Editing a minibinder against a WYL domain protein

The target is a WYL domain-containing protein from Thalassospira sp.

Target sequence: MDMLDFLEDAIDQMRVISITYAPGDRVIEPHALGRTRDGHYVLRAYQTSGATSSGKPEGWKLFRVDRIYDACGLDMKFEFPRPLYNPLDSAMRGGVIAHL

Starting binder: RRSRYSPAESRRYREAYARDLEAAEHDPRLRSQFSPPGSPEEMRRMFEEVGRPELFPVYLRLAAEATDDEYDARR

Structure prediction before any mutation:
């Protein structure tokens, strides 16, 4: 399965997903998929639980898609964008591929 | 899903962001989850466009207080 296709589908369905992304697994609500100015694919998501590097397991995160080791859909959906979702995300200067 | 925001979607999300930012001034939990996503000039224009130019200084203050919580990503 193509990771980009999976993430686009999860955004379209507003599906909660789990990703393996150092230092461990994270439960997230994927909000937007796009590319940086340099062409890297990135995912803007709200993390609800799981591993963190900073000790903040809940909040807005930006993930490099090429650093997602694995992803799977969970049997949960979210219904609304989390507060402070911003469509002017400067990380996606290379273009937005999918959004809520 | 879409690869582009329609004009109506864009305004709706921008207005919602402004409301959320105002709420974050008074809600420490919402503030702690804040991650400043845009360039200052784009954010200034956004607040002007939605009729809330007074929120740009609030955005700058909250952005200066935020600890970057993004993992392994670069802008």

All structures and binding effects here are model predictions, and experiments might show something different.

What does Arg14→Glu do in the binder's first helix? The predicted binding is about the same, so the starting design remains the reference. Arg14 only grazes the target's Pro87 and Leu88, and glutamate grazes Leu88 alone. This position seems too peripheral for a reversal of charge to matter much.

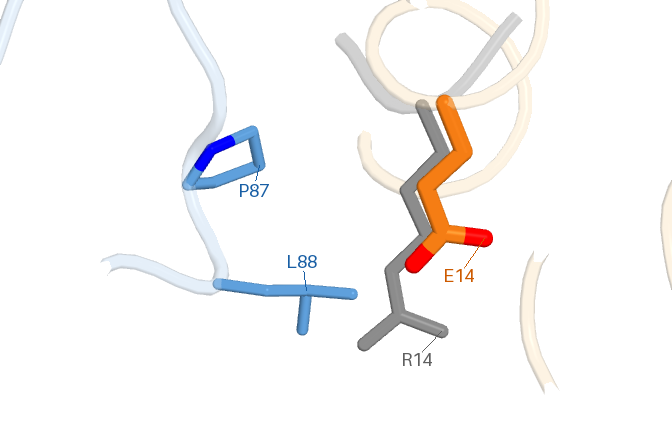
Arg14→Glu beside the target's Pro87 and Leu88, with the old side chain gray, the new one orange and target residues blue. Only one of the repeated predictions is pictured each time, with dashes for its possible hydrogen bonds; the text follows the consensus of the predictions, so the two can differ.

How does Ser3→Gly fare in the binder's opening loop? It is predicted to bind more tightly and becomes the reference. Serine rests against the target's Ile97, whereas glycine just brushes His99, and neighboring binder residues lose their backbone hydrogen bonds to His99. The contacts do not explain the gain, though glycine's flexibility may suit this loop.

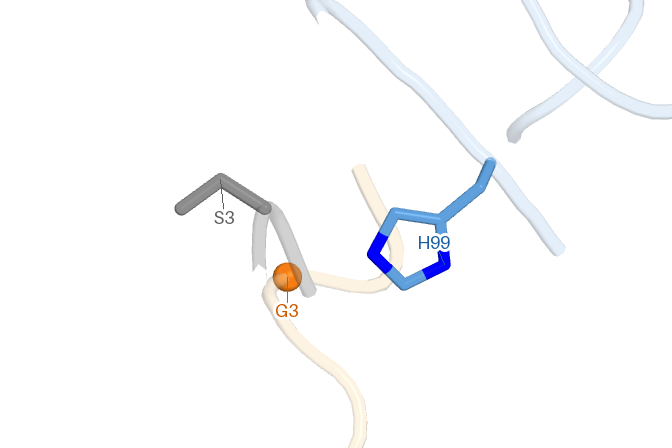
Ser3→Gly near the target's His99, with the old binder overlaid on the new pose.

What happens with Tyr17→Arg and Met43→Arg together? The variant is far less likely to bind, by the model. In the reference, Tyr17 of the first helix lies against the target's Leu84 and Asn86, and Met43 of the third helix skims Asn86. The variant cannot be placed reliably. Two positive charges near one partly nonpolar patch may be unfavorable, but their effects cannot be separated.

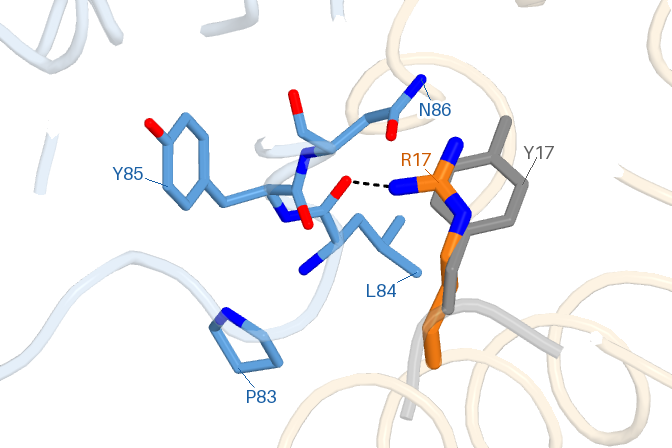
Tyr17→Arg beside the target's Pro83, Leu84, Tyr85 and Asn86.

What about Gly3→Leu with Tyr13→Ile? This pair comes out behind in the prediction. Leucine gains contact with the target's Ile97. In the first helix, however, Tyr13 spans the target's Pro81, Tyr85 and Pro87, while isoleucine reaches only Pro87. Losing a broad ring against prolines could be costly, though either edit may contribute.

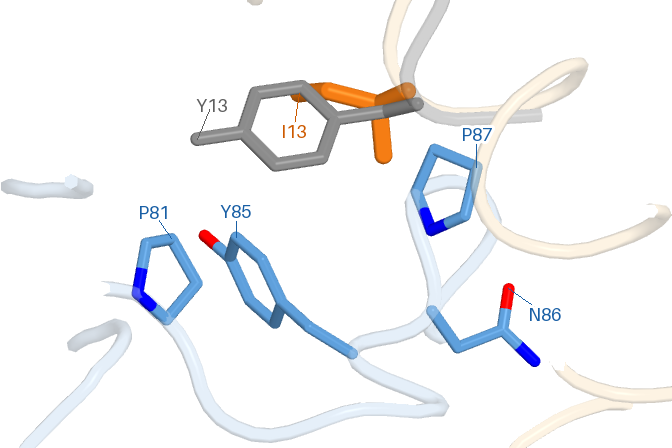
Tyr13→Ile with the target's Pro81, Tyr85, Asn86 and Pro87.

How does the binder respond to Arg1→Tyr and Asp20→Ile? The result is a large predicted loss. The terminal Arg1 has only glancing contact with the target's Asp12 and Ala98. Asp20, in the first helix, sits against the target's Pro83 and Leu84 and hydrogen bonds to the Leu84 backbone. Isoleucine's side chain cannot make that bond, a plausible cause, but the variant has no dependable pose in which to check it.

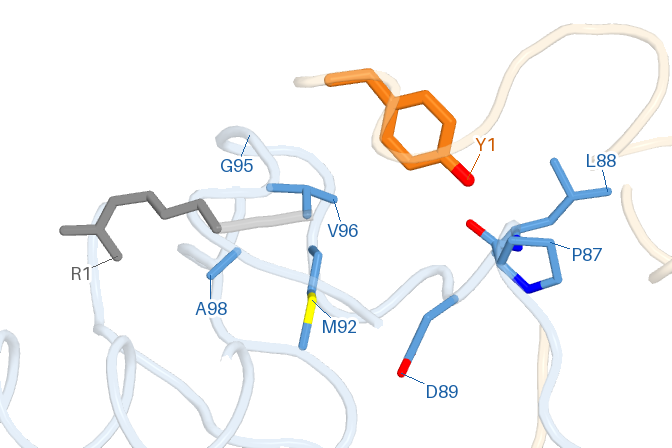
Arg1→Tyr overlaid on the earlier design's pose, with target residues including Pro87, Leu88, Val96 and Ala98.

What does Met43→Lys do alone? It is expected neither to help nor to hurt, and the reference stays. Lysine turns methionine's faint contact with the target's Asn86 into a hydrogen bond, while the binder's Ser35 loses its hold on the target's Trp60. A positive charge is apparently tolerable here, and a new hydrogen bond need not bring a net gain.

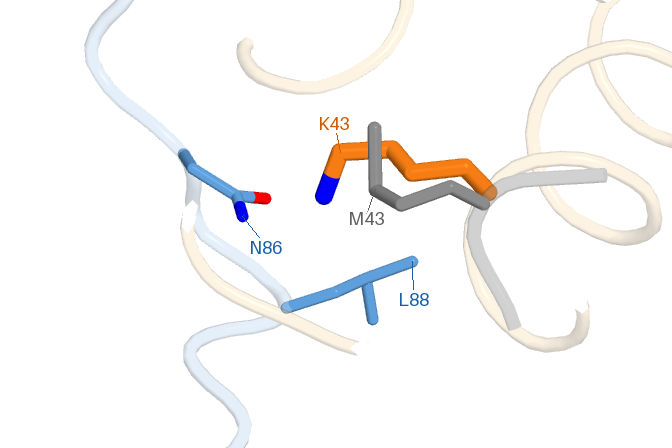
Met43→Lys near the target's Asn86 and Leu88.

Where does Tyr13→Gln leave the binder? It is predicted to bind more weakly. Glutamine keeps contact with the target's Tyr85 and Pro87 but misses Pro81, and the binder's Tyr5 comes away from Pro87. As with isoleucine, the replacement covers less of this ring-rich surface, which suggests that it suits an aromatic side chain.

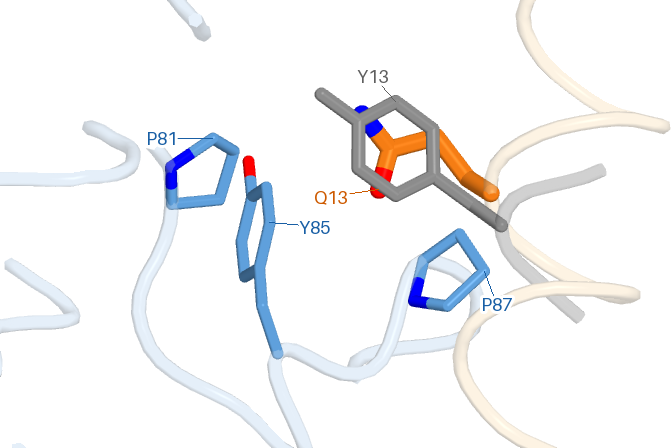
Tyr13→Gln against the target's Pro81, Tyr85 and Pro87.

What is the effect of Glu70→Asp in the binder's tail? The prediction is level, so the edit is not kept. Both acids form salt bridges with the target's Arg26 and Lys61 and a hydrogen bond with Thr52. The shorter aspartate gives up the target's Phe63 and adds hydrogen bonds to Ser53 and Ser54. The shared charge probably matters more than the length.

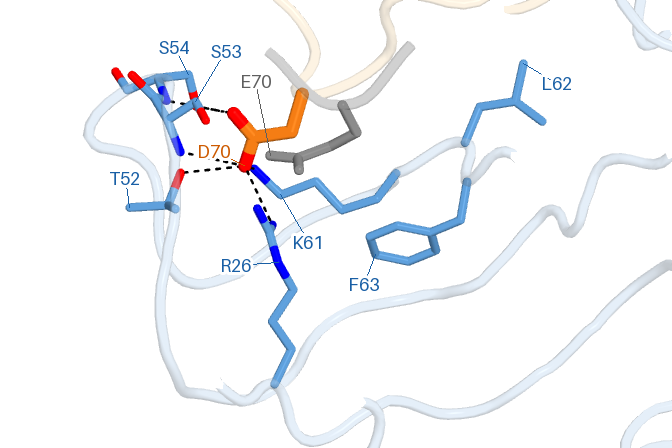
Glu70→Asp among the target's Arg26, Thr52, Ser53, Ser54 and Lys61.

What if Arg14→Glu is paired with Pro37→Asn? The variant is predicted to bind far more tightly, and both edits enter the reference. Position 14 stays at the fringe, near the target's Pro87 and Leu88. In the loop before the third helix, Pro37 offers just a backbone hydrogen bond to the target's Ser90. Asparagine keeps it, adds a backbone-to-backbone bond there, hydrogen bonds to the target's Asn86 and lies against Arg44. Since Arg14→Glu was neutral alone, the likely source is asparagine, which has hydrogen bond donors that proline lacks.

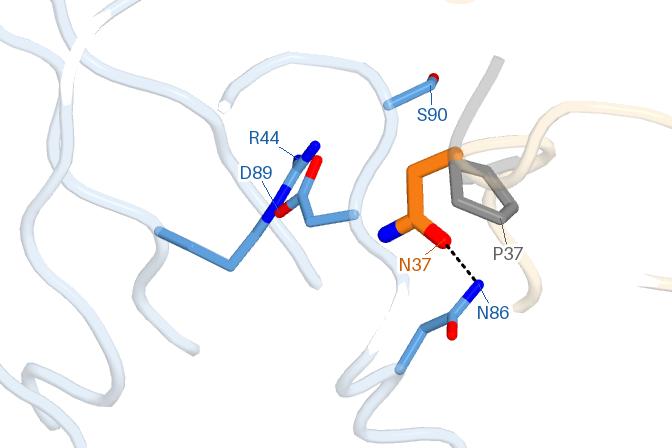
Pro37→Asn with the target's Arg44, Asn86, Asp89 and Ser90.

How do Ser35→Pro and Glu42→Asp work out? They bring a predicted gain and are carried into the reference. Ser35 hardly meets the target's Trp60, while proline settles against both Trp60 and Leu84 and may stiffen the binder's loop. In the third helix, Asp42 trades glutamate's salt bridge with the target's Arg93 for contact with Leu88. The binder's Asn37 also gains a hydrogen bond to the target's Asp89. Neither edit can be credited separately.

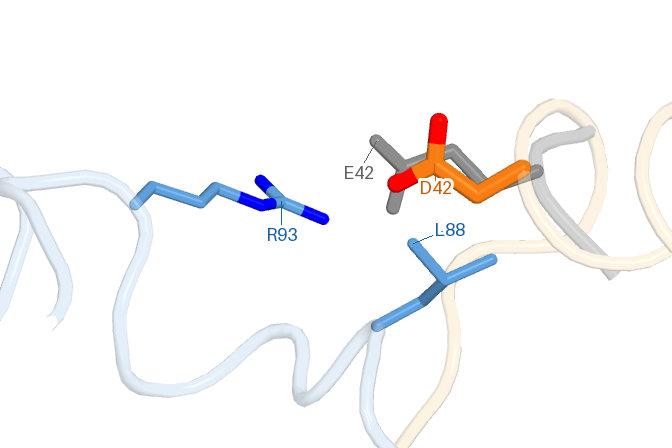
Glu42→Asp near the target's Leu88 and Arg93.

What follows from Met43→Ser and Ala73→Ser? The pair falls far behind in the prediction. Met43 now rests on the target's Asn86, and Ala73, in the tail, on Leu62 and Arg64. Neither serine keeps a lasting contact, and the binder's Asn37 loses its bond to Asn86. Small polar side chains may fill these sites poorly, though the share of each is unknown.

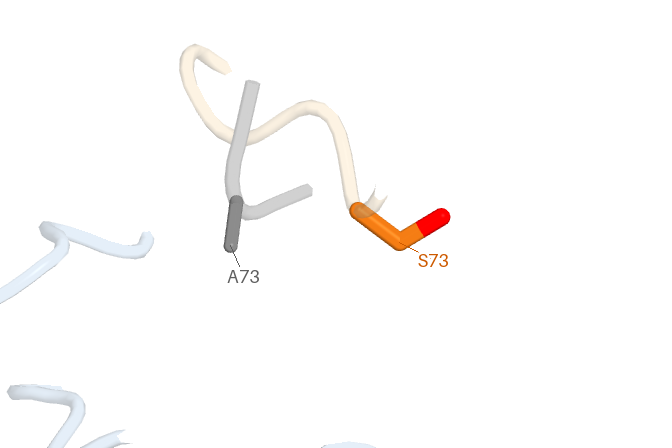
Ala73→Ser with the old binder overlaid on the new pose and no target residue close enough to draw.

Does Asp69→His make a difference? The model sees essentially none, and the reference stands. Aspartate at this tail position only brushes the target's Trp60, and histidine leans on Lys56 instead. With little contact to lose, the site appears permissive.

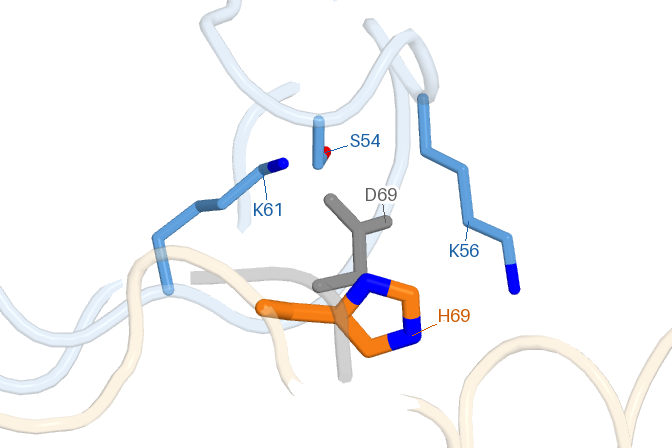
Asp69→His near the target's Ser54, Lys56 and Lys61.

And Asn37→Ala? It is expected to hurt greatly. Alanine retains one backbone hydrogen bond to the target's Ser90 but loses the other, along with the bonds to Asn86 and Asp89 and the contact with Arg44. This single edit supports the view that asparagine's amide anchors the loop in a polar site.

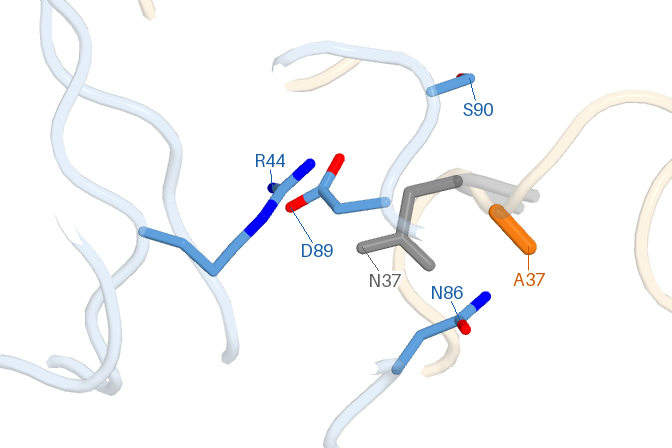
Asn37→Ala with the target's Arg44, Asn86, Asp89 and Ser90.

What comes of Asp42→Glu with Asp72→Arg? Predicted binding holds steady, and neither is adopted. Glutamate recovers the salt bridge with the target's Arg93 in place of the Leu88 contact, while tail position 72 just grazes the target's Leu62 with either charge. Unless the edits offset each other, either acid serves at 42, hinting that Pro35 mattered more in the earlier gain.

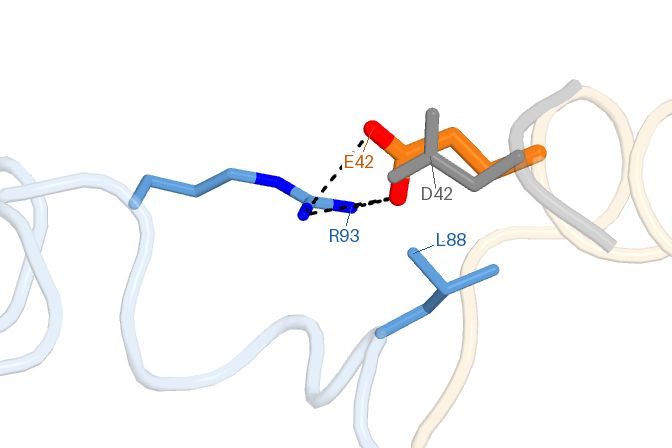
Asp42→Glu near the target's Leu88 and Arg93.

How does Gly3→Leu fare alongside Glu14→Gln? The variant is less likely to bind, by the model. In this reference, Gly3 makes a backbone-to-backbone hydrogen bond with the target's Ile97, whereas leucine merely skims Val96 and Ile97. Position 14 remains marginal beside the target's Pro87 and Leu88. Both variants with Leu3 trail, which fits a preference for glycine without isolating it.

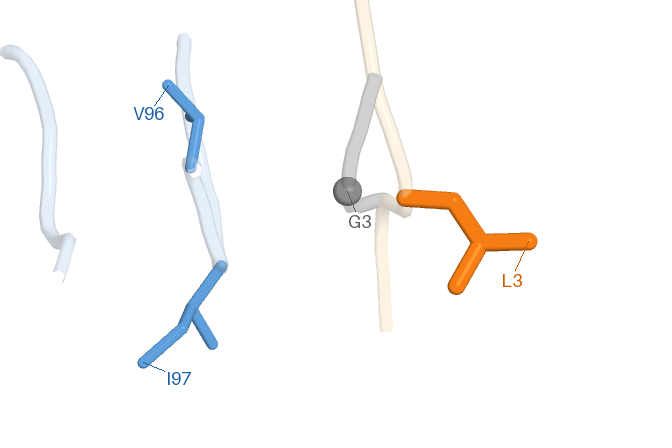
Gly3→Leu beside the target's Val96 and Ile97.

What do Ala24→Glu and Leu30→Ile do? Together they cause a large predicted loss. Leu30, in the second helix, covers the target's Pro83 and Leu84, but isoleucine reaches only Leu84. In the first helix, Ala24's light touch on Leu84 gives way to glutamate's on Pro83. Altered branching, a charge beside this nonpolar patch, or both may spoil the fit.

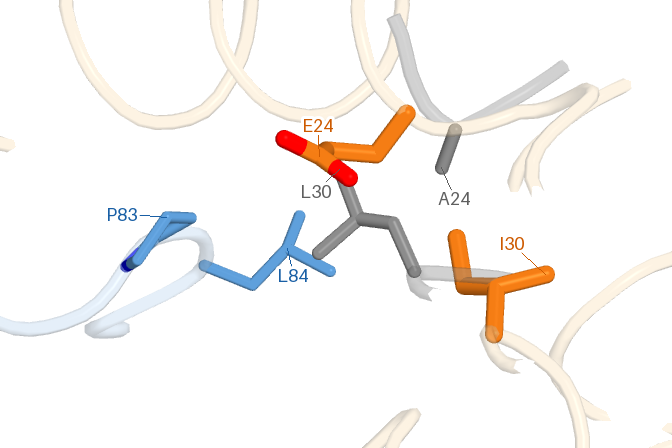
Leu30→Ile and Ala24→Glu around the target's Pro83 and Leu84.

How does Tyr17→Leu compare? It is predicted to bind more weakly. Tyrosine lies along the target's Leu84, Tyr85 and Asn86, while leucine misses Tyr85. Being hydrophobic seems insufficient here, and the ring's breadth probably counts.

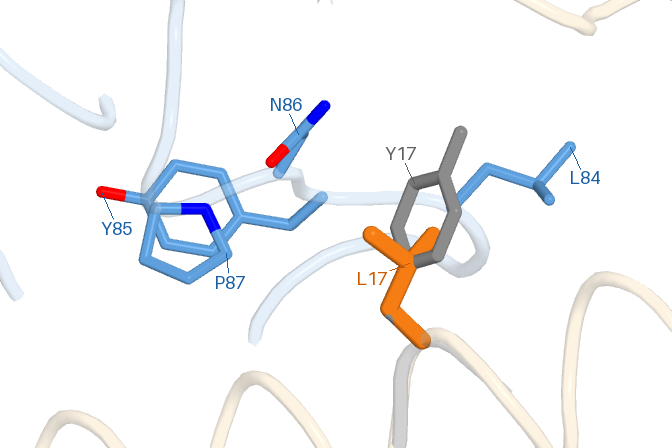
Tyr17→Leu along the target's Leu84, Tyr85, Asn86 and Pro87.

What happens with Asp20→Leu? It comes out far behind in the prediction, and the model finds no convincing placement for it. Aspartate's hydrogen bond to the backbone of the target's Leu84 is unavailable to a leucine side chain, as it was to isoleucine. Despite the nonpolar Pro83 and Leu84 side chains nearby, this site appears to need a polar partner.

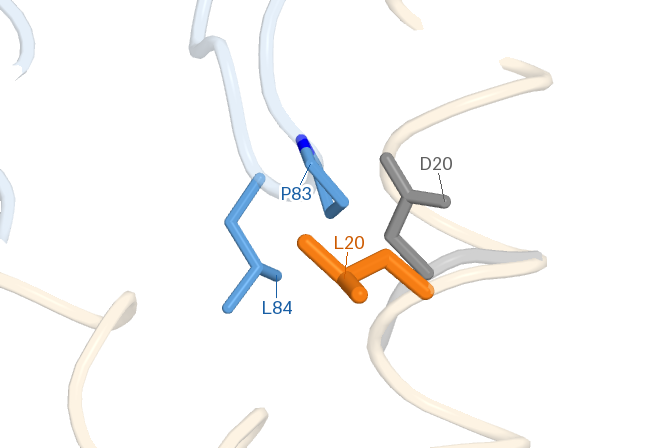
Asp20→Leu overlaid on the earlier design's pose, beside the target's Pro83 and Leu84.

What about Phe34→Leu with Asp69→Glu? The prediction shows no real change, so the reference is retained. Both side chains at loop position 34 rest on the target's Leu84. Glu69 replaces a faint Trp60 contact with salt bridges to the target's Lys56 and Lys61 and a hydrogen bond to Ser54. These bring no net benefit, perhaps because exposed charges are already well satisfied by water.

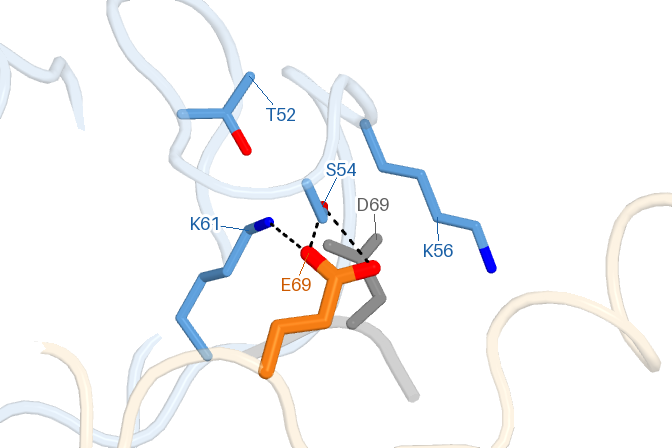
Asp69→Glu among the target's Thr52, Ser54, Lys56 and Lys61.

The best design overall carries Ser3→Gly, Arg14→Glu, Ser35→Pro, Pro37→Asn and Glu42→Asp. It has a confidently modelled interface and is predicted to bind far more tightly than the starting binder.

Final binder: RRGRYSPAESRRYEEAYARDLEAAEHDPRLRSQFPPNGSPEDMRRMFEEVGRPELFPVYLRLAAEATDDEYDARR

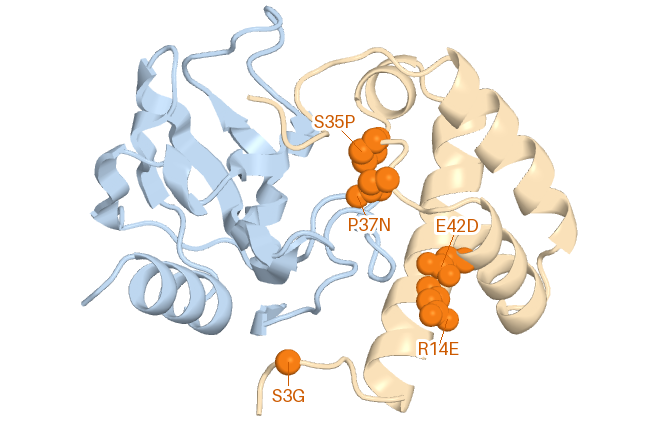
The final complex, with the target pale blue, the binder pale orange and side chains that differ from the start as orange spheres.

So what does this target want from a binder? The predictions favor close coverage of the target's loop from Pro83 to Ser90, with two polar anchors: the binder's Asp20 at the Leu84 backbone, and its Asn37 at Asn86, Asp89 and Ser90. Around these they favor tyrosines at binder positions 13 and 17. On evidence from paired edits, they also favor Leu30 and Pro35 against the target's Leu84 and a long side chain at 43. Glycine is preferred at 3, and either acid suits 70, facing the target's Arg26 and Lys61.

The predictions argue against nonpolar replacements for either anchor, smaller residues in place of the tyrosines, and combining glutamate at 24 with isoleucine at 30. Binder positions 14, 42, 69 and 72 look tolerant, and the extra salt bridges tried at the edges bring no predicted gain.